Engineer: The target is a DUF4183 domain-containing protein, possibly just one domain of it.

Target sequence: MAYVKDYDLYIRQKVGPSLPGTGLGNVTLEILGGADGINKIFQLSAPANFLQLYKNGLFMTPGPDYDYVFDGSTITFNEPPGAGAVITALCWRV

Starting minibinder: SREMMKFQQFLSRRLRAYALAHSDDRGLERDVLAIMREARRRYGSEVSDEMFESIRQGNLIMLRPYFAQ

In silico complex, binder last:
Amino acid sequence: MAYVKDYDLYIRQKVGPSLPGTGLGNVTLEILGGADGINKIFQLSAPANFLQLYKNGLFMTPGPDYDYVFDGSTITFNEPPGAGAVITALCWRV
Amino acid sequence: SREMMKFQQFLSRRLRAYALAHSDDRGLERDVLAIMREARRRYGSEVSDEMFESIRQGNLIMLRPYFAQ
């Protein structure tokens, strides 16, 4: 992926720090650490009502028969993401 | 909720298919809106107008760099 490092910077610049009542106030983007080819379990910084999850910019599909399961705060991939994968979570919170 | 999971499943699969089927971002806003309206029509009983708009903007942010060559 030609944009792995630039993609992280781009996302942070577009979303910026979350501020109450402005722009994407109830939607945040998080980059999750811990992708090492072994670890399947990733945590959000806070519980979320809605999650869209991305691996290296590709949409992941929730469900035990798909890519991951999500219980409101914990993401468990069915297959561990490879080392160096960029895991990004788009989160809606009340 | 199970309805929200179906919304997420439909939306993620359709946006992935969209990204793979297109080589540039012409019509991206229109097409993402259409996909999201269909997702909400099918499974969006818990998706408010505010939530819809916030998710739509987030999706555009995530998709635009995908078409950068």

All structures and binding outcomes here come from prediction rather than measurement.

What does the binder mutation N59T do in helix 3?

Analyst: The model makes this variant more likely to bind, so it becomes the template. Asparagine hydrogen-bonds to target Q52 and Y54; threonine keeps only the Q52 bond. Binder helix 1 gains packing on target F59, T61 and Y66, while some other contacts go. The shorter side chain may let the binder settle differently.

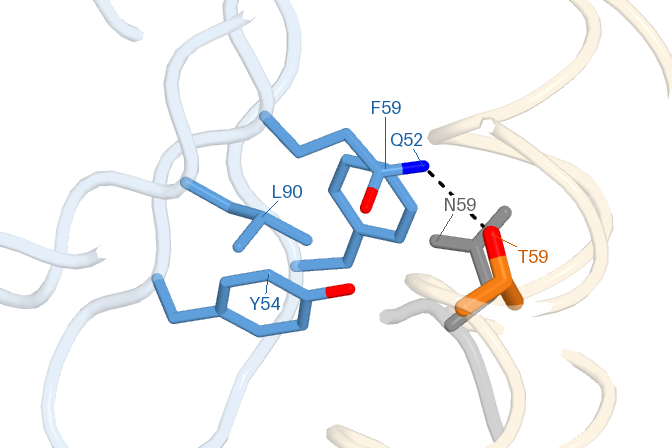
N59T with target Q52, Y54, F59 and L90, showing the old side chain in gray, the new in orange and target residues in blue. Each close-up shows one of several predicted models, with close polar atoms joined by dashes; the text goes by what most predictions agree on, which may be fewer bonds.

Engineer: And G58T, next door?

Analyst: Binding is predicted to be less likely. Glycine only grazes the target, whereas threonine packs against its L90 and W92. But the binder loses contacts with target L19, T22 and T61, suggesting that the added bulk displaces it.

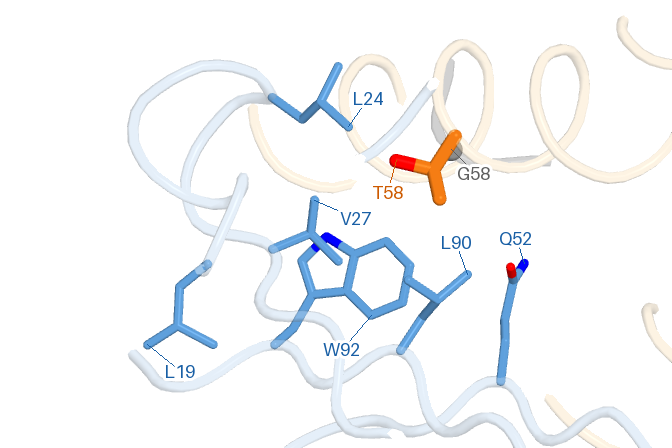
G58T beside target L19, Q52, L90 and W92.

Engineer: What about M5S in helix 1?

Analyst: That variant is less likely to bind, by the model. Methionine rests on target P62, while serine makes no lasting contact, and binder Q9 stops packing there too. The proline ring probably suits a long nonpolar partner.

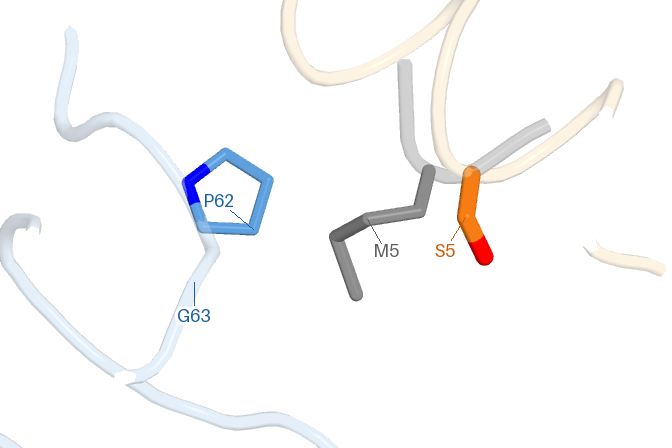
M5S near target P62 and G63.

Engineer: How does L15F fare, further along that helix?

Analyst: The predicted chance of binding falls. Both side chains pack on target F59, but helix 1 loses contacts with target P62 and Y66. Accommodating the larger ring may shift the helix.

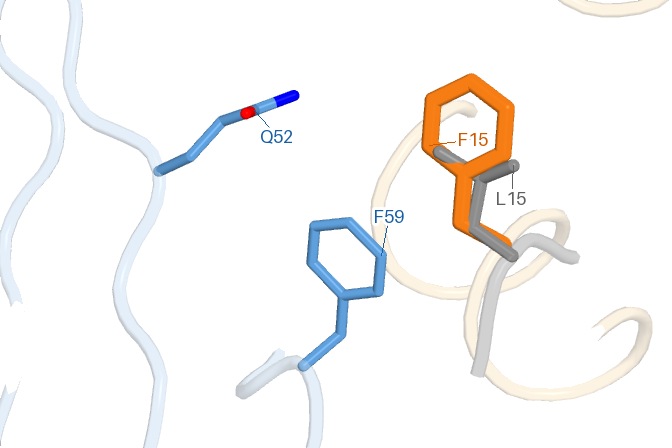
L15F with target Q52 and F59.

Engineer: What happens with I55V in helix 3?

Analyst: The model rates it less likely to bind. Valine touches target F50 and W92 just as isoleucine does, so the contacts don't explain it. With one carbon fewer, it may fill the space less snugly.

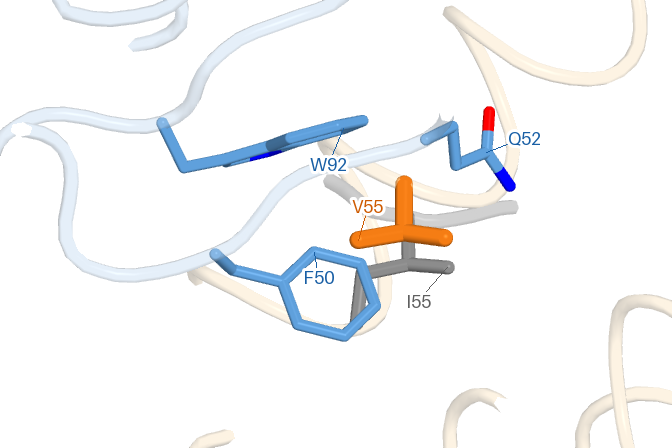
I55V beside target F50, Q52 and W92.

Engineer: And Q57E, in the same helix?

Analyst: Binding becomes less likely in the prediction. Glutamine lies against target T22; glutamate lies against L24 instead, and binder I61 leaves target L19. A negative charge may be poorly suited to this uncharged target loop.

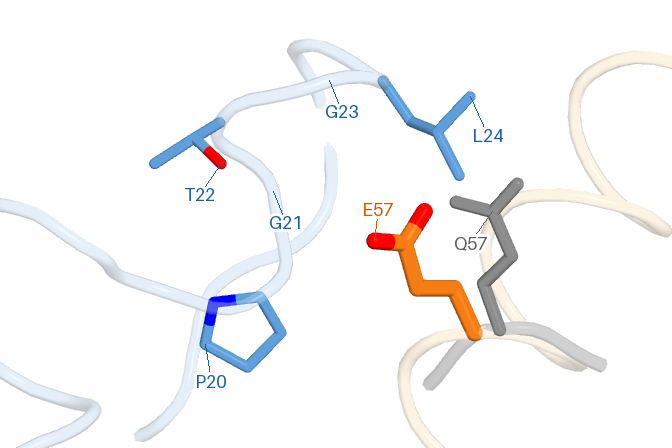
Q57E along the target loop from P20 to L24.

Engineer: What does M51A do?

Analyst: It is much less likely to bind, by the model. The helix 3 methionine packs on target F50, whereas alanine only brushes W92. Shortening it probably leaves that aromatic surface poorly covered.

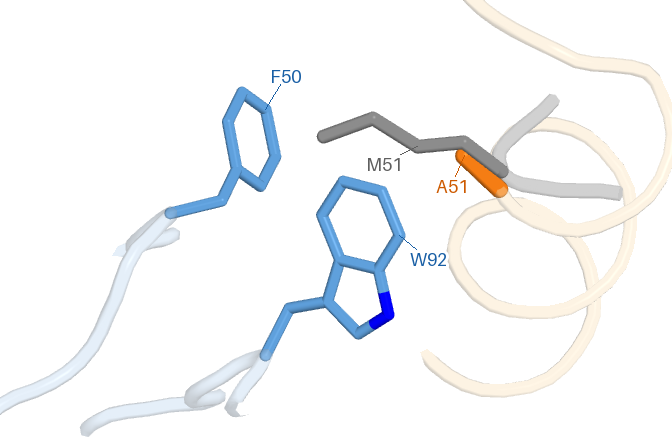
M51A with target F50 and W92.

Engineer: How about Q9W in helix 1?

Analyst: The model finds binding less likely. Tryptophan still packs on target T61 and Y66, but loses glutamine's packing and backbone hydrogen bond at P62. Binder S12 also loses its bond to target T61. The big ring seems a poor trade for these polar links.

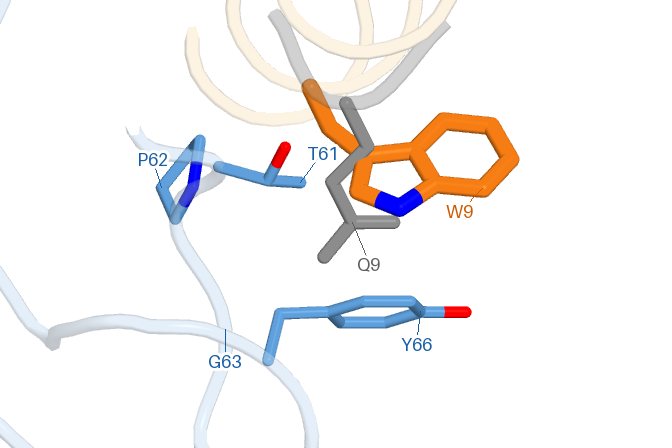
Q9W near target T61, P62 and Y66.

Engineer: And its neighbor, with Q8S?

Analyst: This variant is predicted to be less likely to bind. Glutamine packs on target F50 and P62 and hydrogen-bonds to the backbone of L51. Serine keeps only the F50 contact, presumably being too short for the rest.

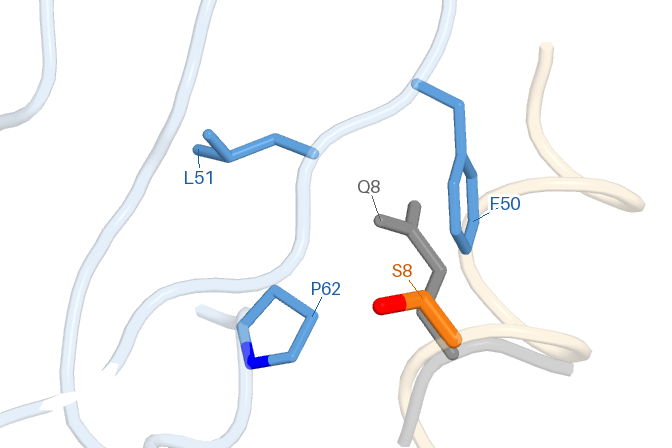
Q8S with target F50, L51 and P62.

Engineer: What about I61V in helix 3?

Analyst: By the model, the likelihood of binding drops. Isoleucine touches target L19, while valine meets the target helix at Y10, I11 and K14. The pose changes, though the contacts don't reveal why it is less favorable.

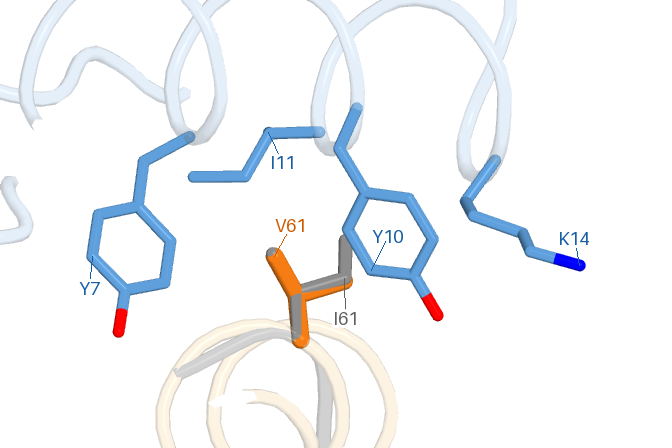
I61V near target Y10, I11 and K14, with the old binder laid onto the new pose.

Engineer: How does S54Y turn out, in the same helix?

Analyst: It comes out less likely to bind in the model. Serine packs on target L24 and W92 and hydrogen-bonds to the latter. Tyrosine lies against L19, L24 and V27, giving up W92, as does binder I55. The site appears to suit a small polar residue.

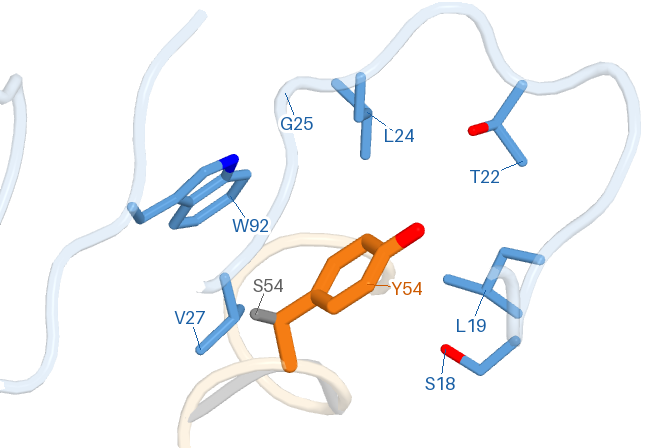
S54Y among target L19, L24, V27 and W92, with the old binder laid onto the new pose.

Engineer: And I55P?

Analyst: Predicted binding is far less likely. Isoleucine packs on target F50 and W92, but with proline the model cannot place the binder reliably. Proline lacks the backbone hydrogen that helices use, so it may distort helix 3.

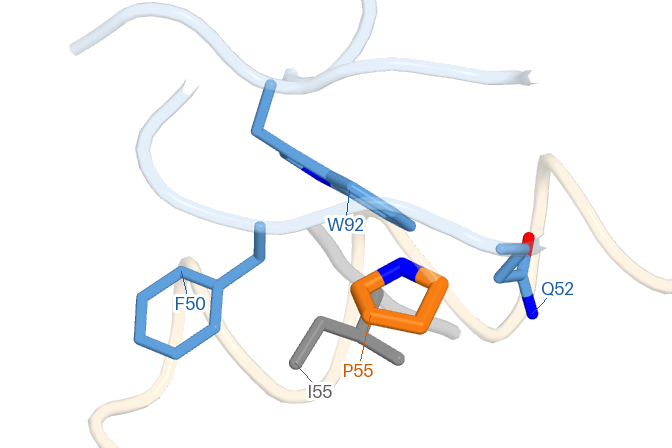
I55P with target F50, Q52 and W92.

Engineer: What does M51F do?

Analyst: This one is more likely to bind, by the model, and becomes the template, keeping T59. Methionine packs only on target F50; phenylalanine reaches W92 too. Binder R16 also gains hydrogen bonds to target T61 and the F59 backbone. A broad ring plausibly covers the aromatic pair better.

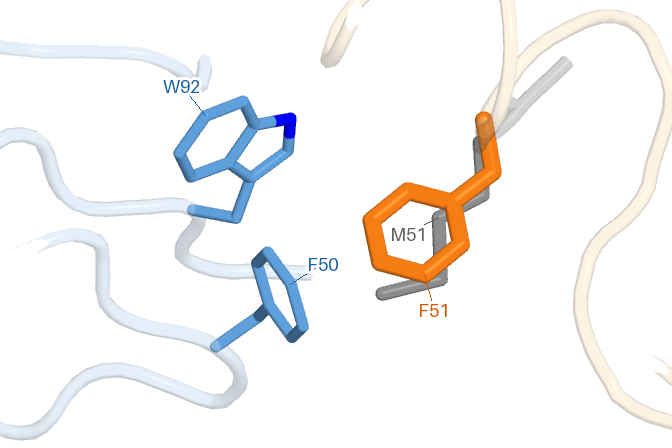
M51F beside target F50 and W92.

Engineer: What about M4L in helix 1?

Analyst: It is about as likely to bind, by the model, so the template keeps methionine. Both residues pack on target F50, and either nonpolar side chain seems adequate.

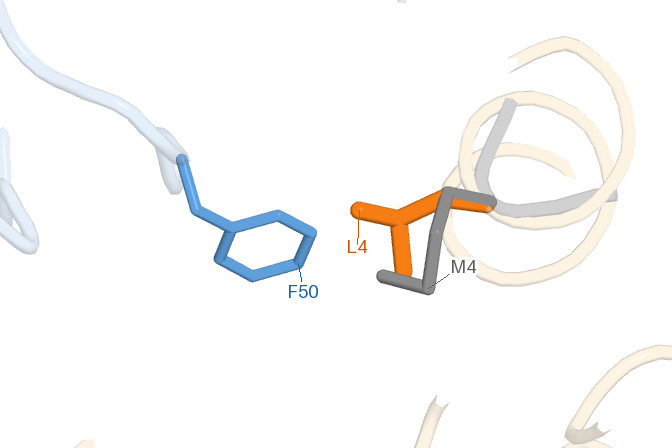
M4L next to target F50.

Engineer: And R30S in helix 2?

Analyst: The predicted likelihood is essentially unchanged, and the template stays. Neither residue makes a stable contact with the target, which probably explains why removing the charge matters little.

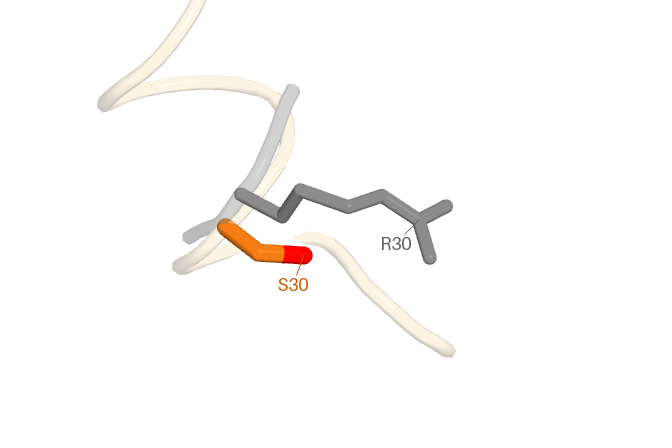
R30S, with no target residue close enough to draw.

Engineer: How does Q8L fare?

Analyst: The model makes it much less likely to bind. Like serine, leucine keeps target F50 but loses P62 and the L51 backbone bond. The binder's hydrogen bonds from S12 to target T61 and from S54 to target W92 also go. Position 8 seems to need both reach and a polar tip.

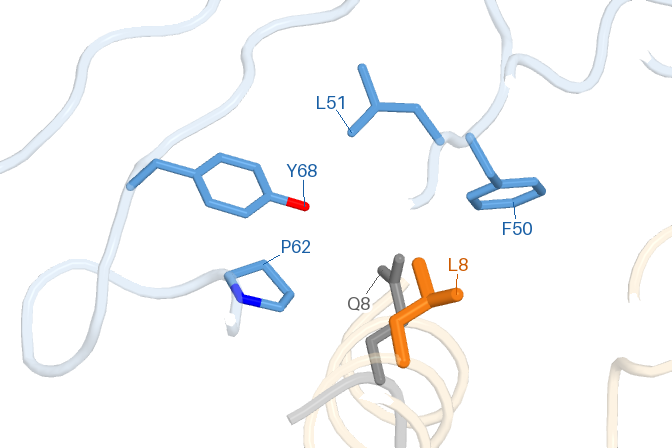
Q8L with target F50, L51, P62 and Y68.

Engineer: What happens with F51L?

Analyst: Binding is far less likely, according to the model. Leucine touches target W92 but loses F50. Alanine also missed F50, whereas methionine and phenylalanine reach it, so that contact appears more important than hydrophobicity alone.

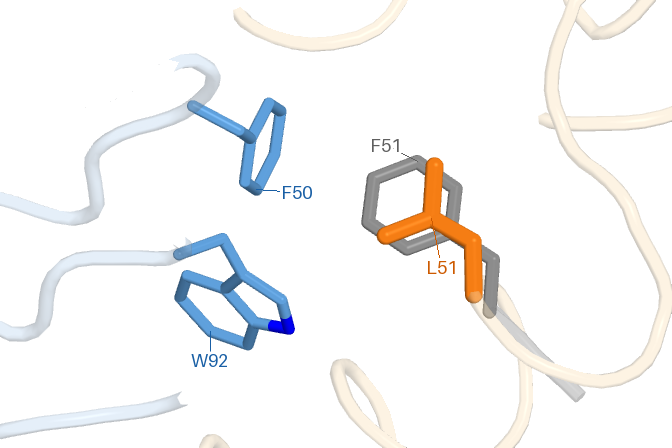
F51L beside target F50 and W92.

Engineer: And P65A, late in helix 3?

Analyst: The predicted chance of binding rises, and A65 joins T59 and F51 in the template. Proline packs on target Y7 and Y10, alanine on Y10 and I11. Binder I61, A68 and Q69 gain contacts with target V15, Y10 and Y7, respectively. Alanine may let the binder's end lie more evenly along the target helix.

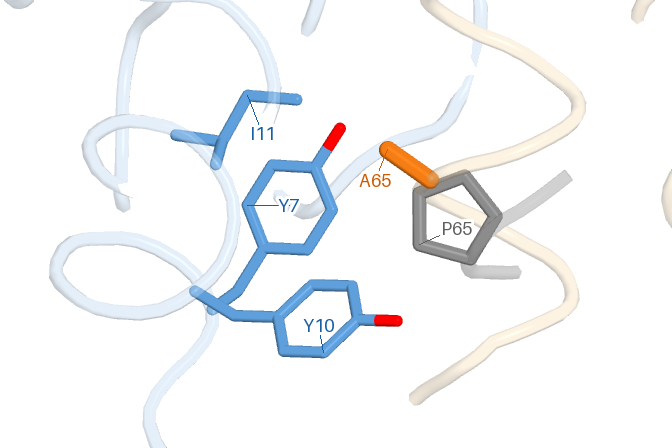
P65A against target Y7, Y10 and I11.

Engineer: What about R16K in helix 1?

Analyst: It is less likely to bind, by the model. Arginine packs on target F59, hydrogen-bonds to its backbone and to T61, and forms a salt bridge with D67. Lysine merely skims F59 and M60. Its single amino group apparently cannot replace arginine's branched set of donors, despite the same charge.

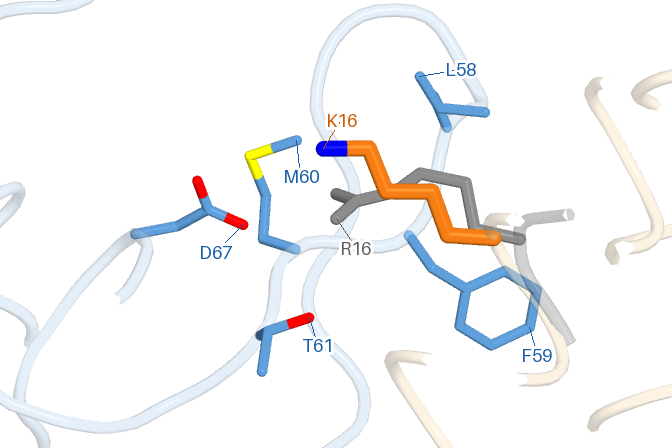
R16K near target F59, M60, T61 and D67.

Engineer: Which design is best overall?

Analyst: The one carrying M51F/N59T/P65A. It is predicted to be far more likely to bind than the start, with a confidently modelled interface.

Final sequence: SREMMKFQQFLSRRLRAYALAHSDDRGLERDVLAIMREARRRYGSEVSDEFFESIRQGTLIMLRAYFAQ

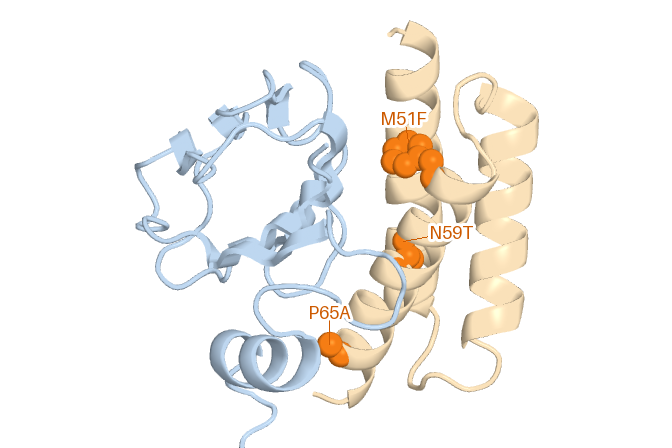
The final complex, with the target pale blue, the binder pale orange and the changed side chains as orange spheres.

Engineer: What does this target want from a binder?

Analyst: The predictions favor covering target F50 and W92 with phenylalanine at binder position 51 and isoleucine at 55, with methionine or leucine at 4 also meeting F50. Nearby, they favor a small polar S54, an uncharged Q57, glycine at 58 and T59 bonding to target Q52.

On binder helix 1, they favor Q8 and Q9 for hydrogen bonds to the target backbone, and R16 for the network around target F59, T61 and D67. Binder M5 and L15 add nonpolar packing. Against the target helix, they favor isoleucine at 61 and alanine at 65.

They argue against proline at 55, side chains that miss target F50 from 51, replacing the bonding glutamines or arginine, and extra bulk at 15, 54 or 58.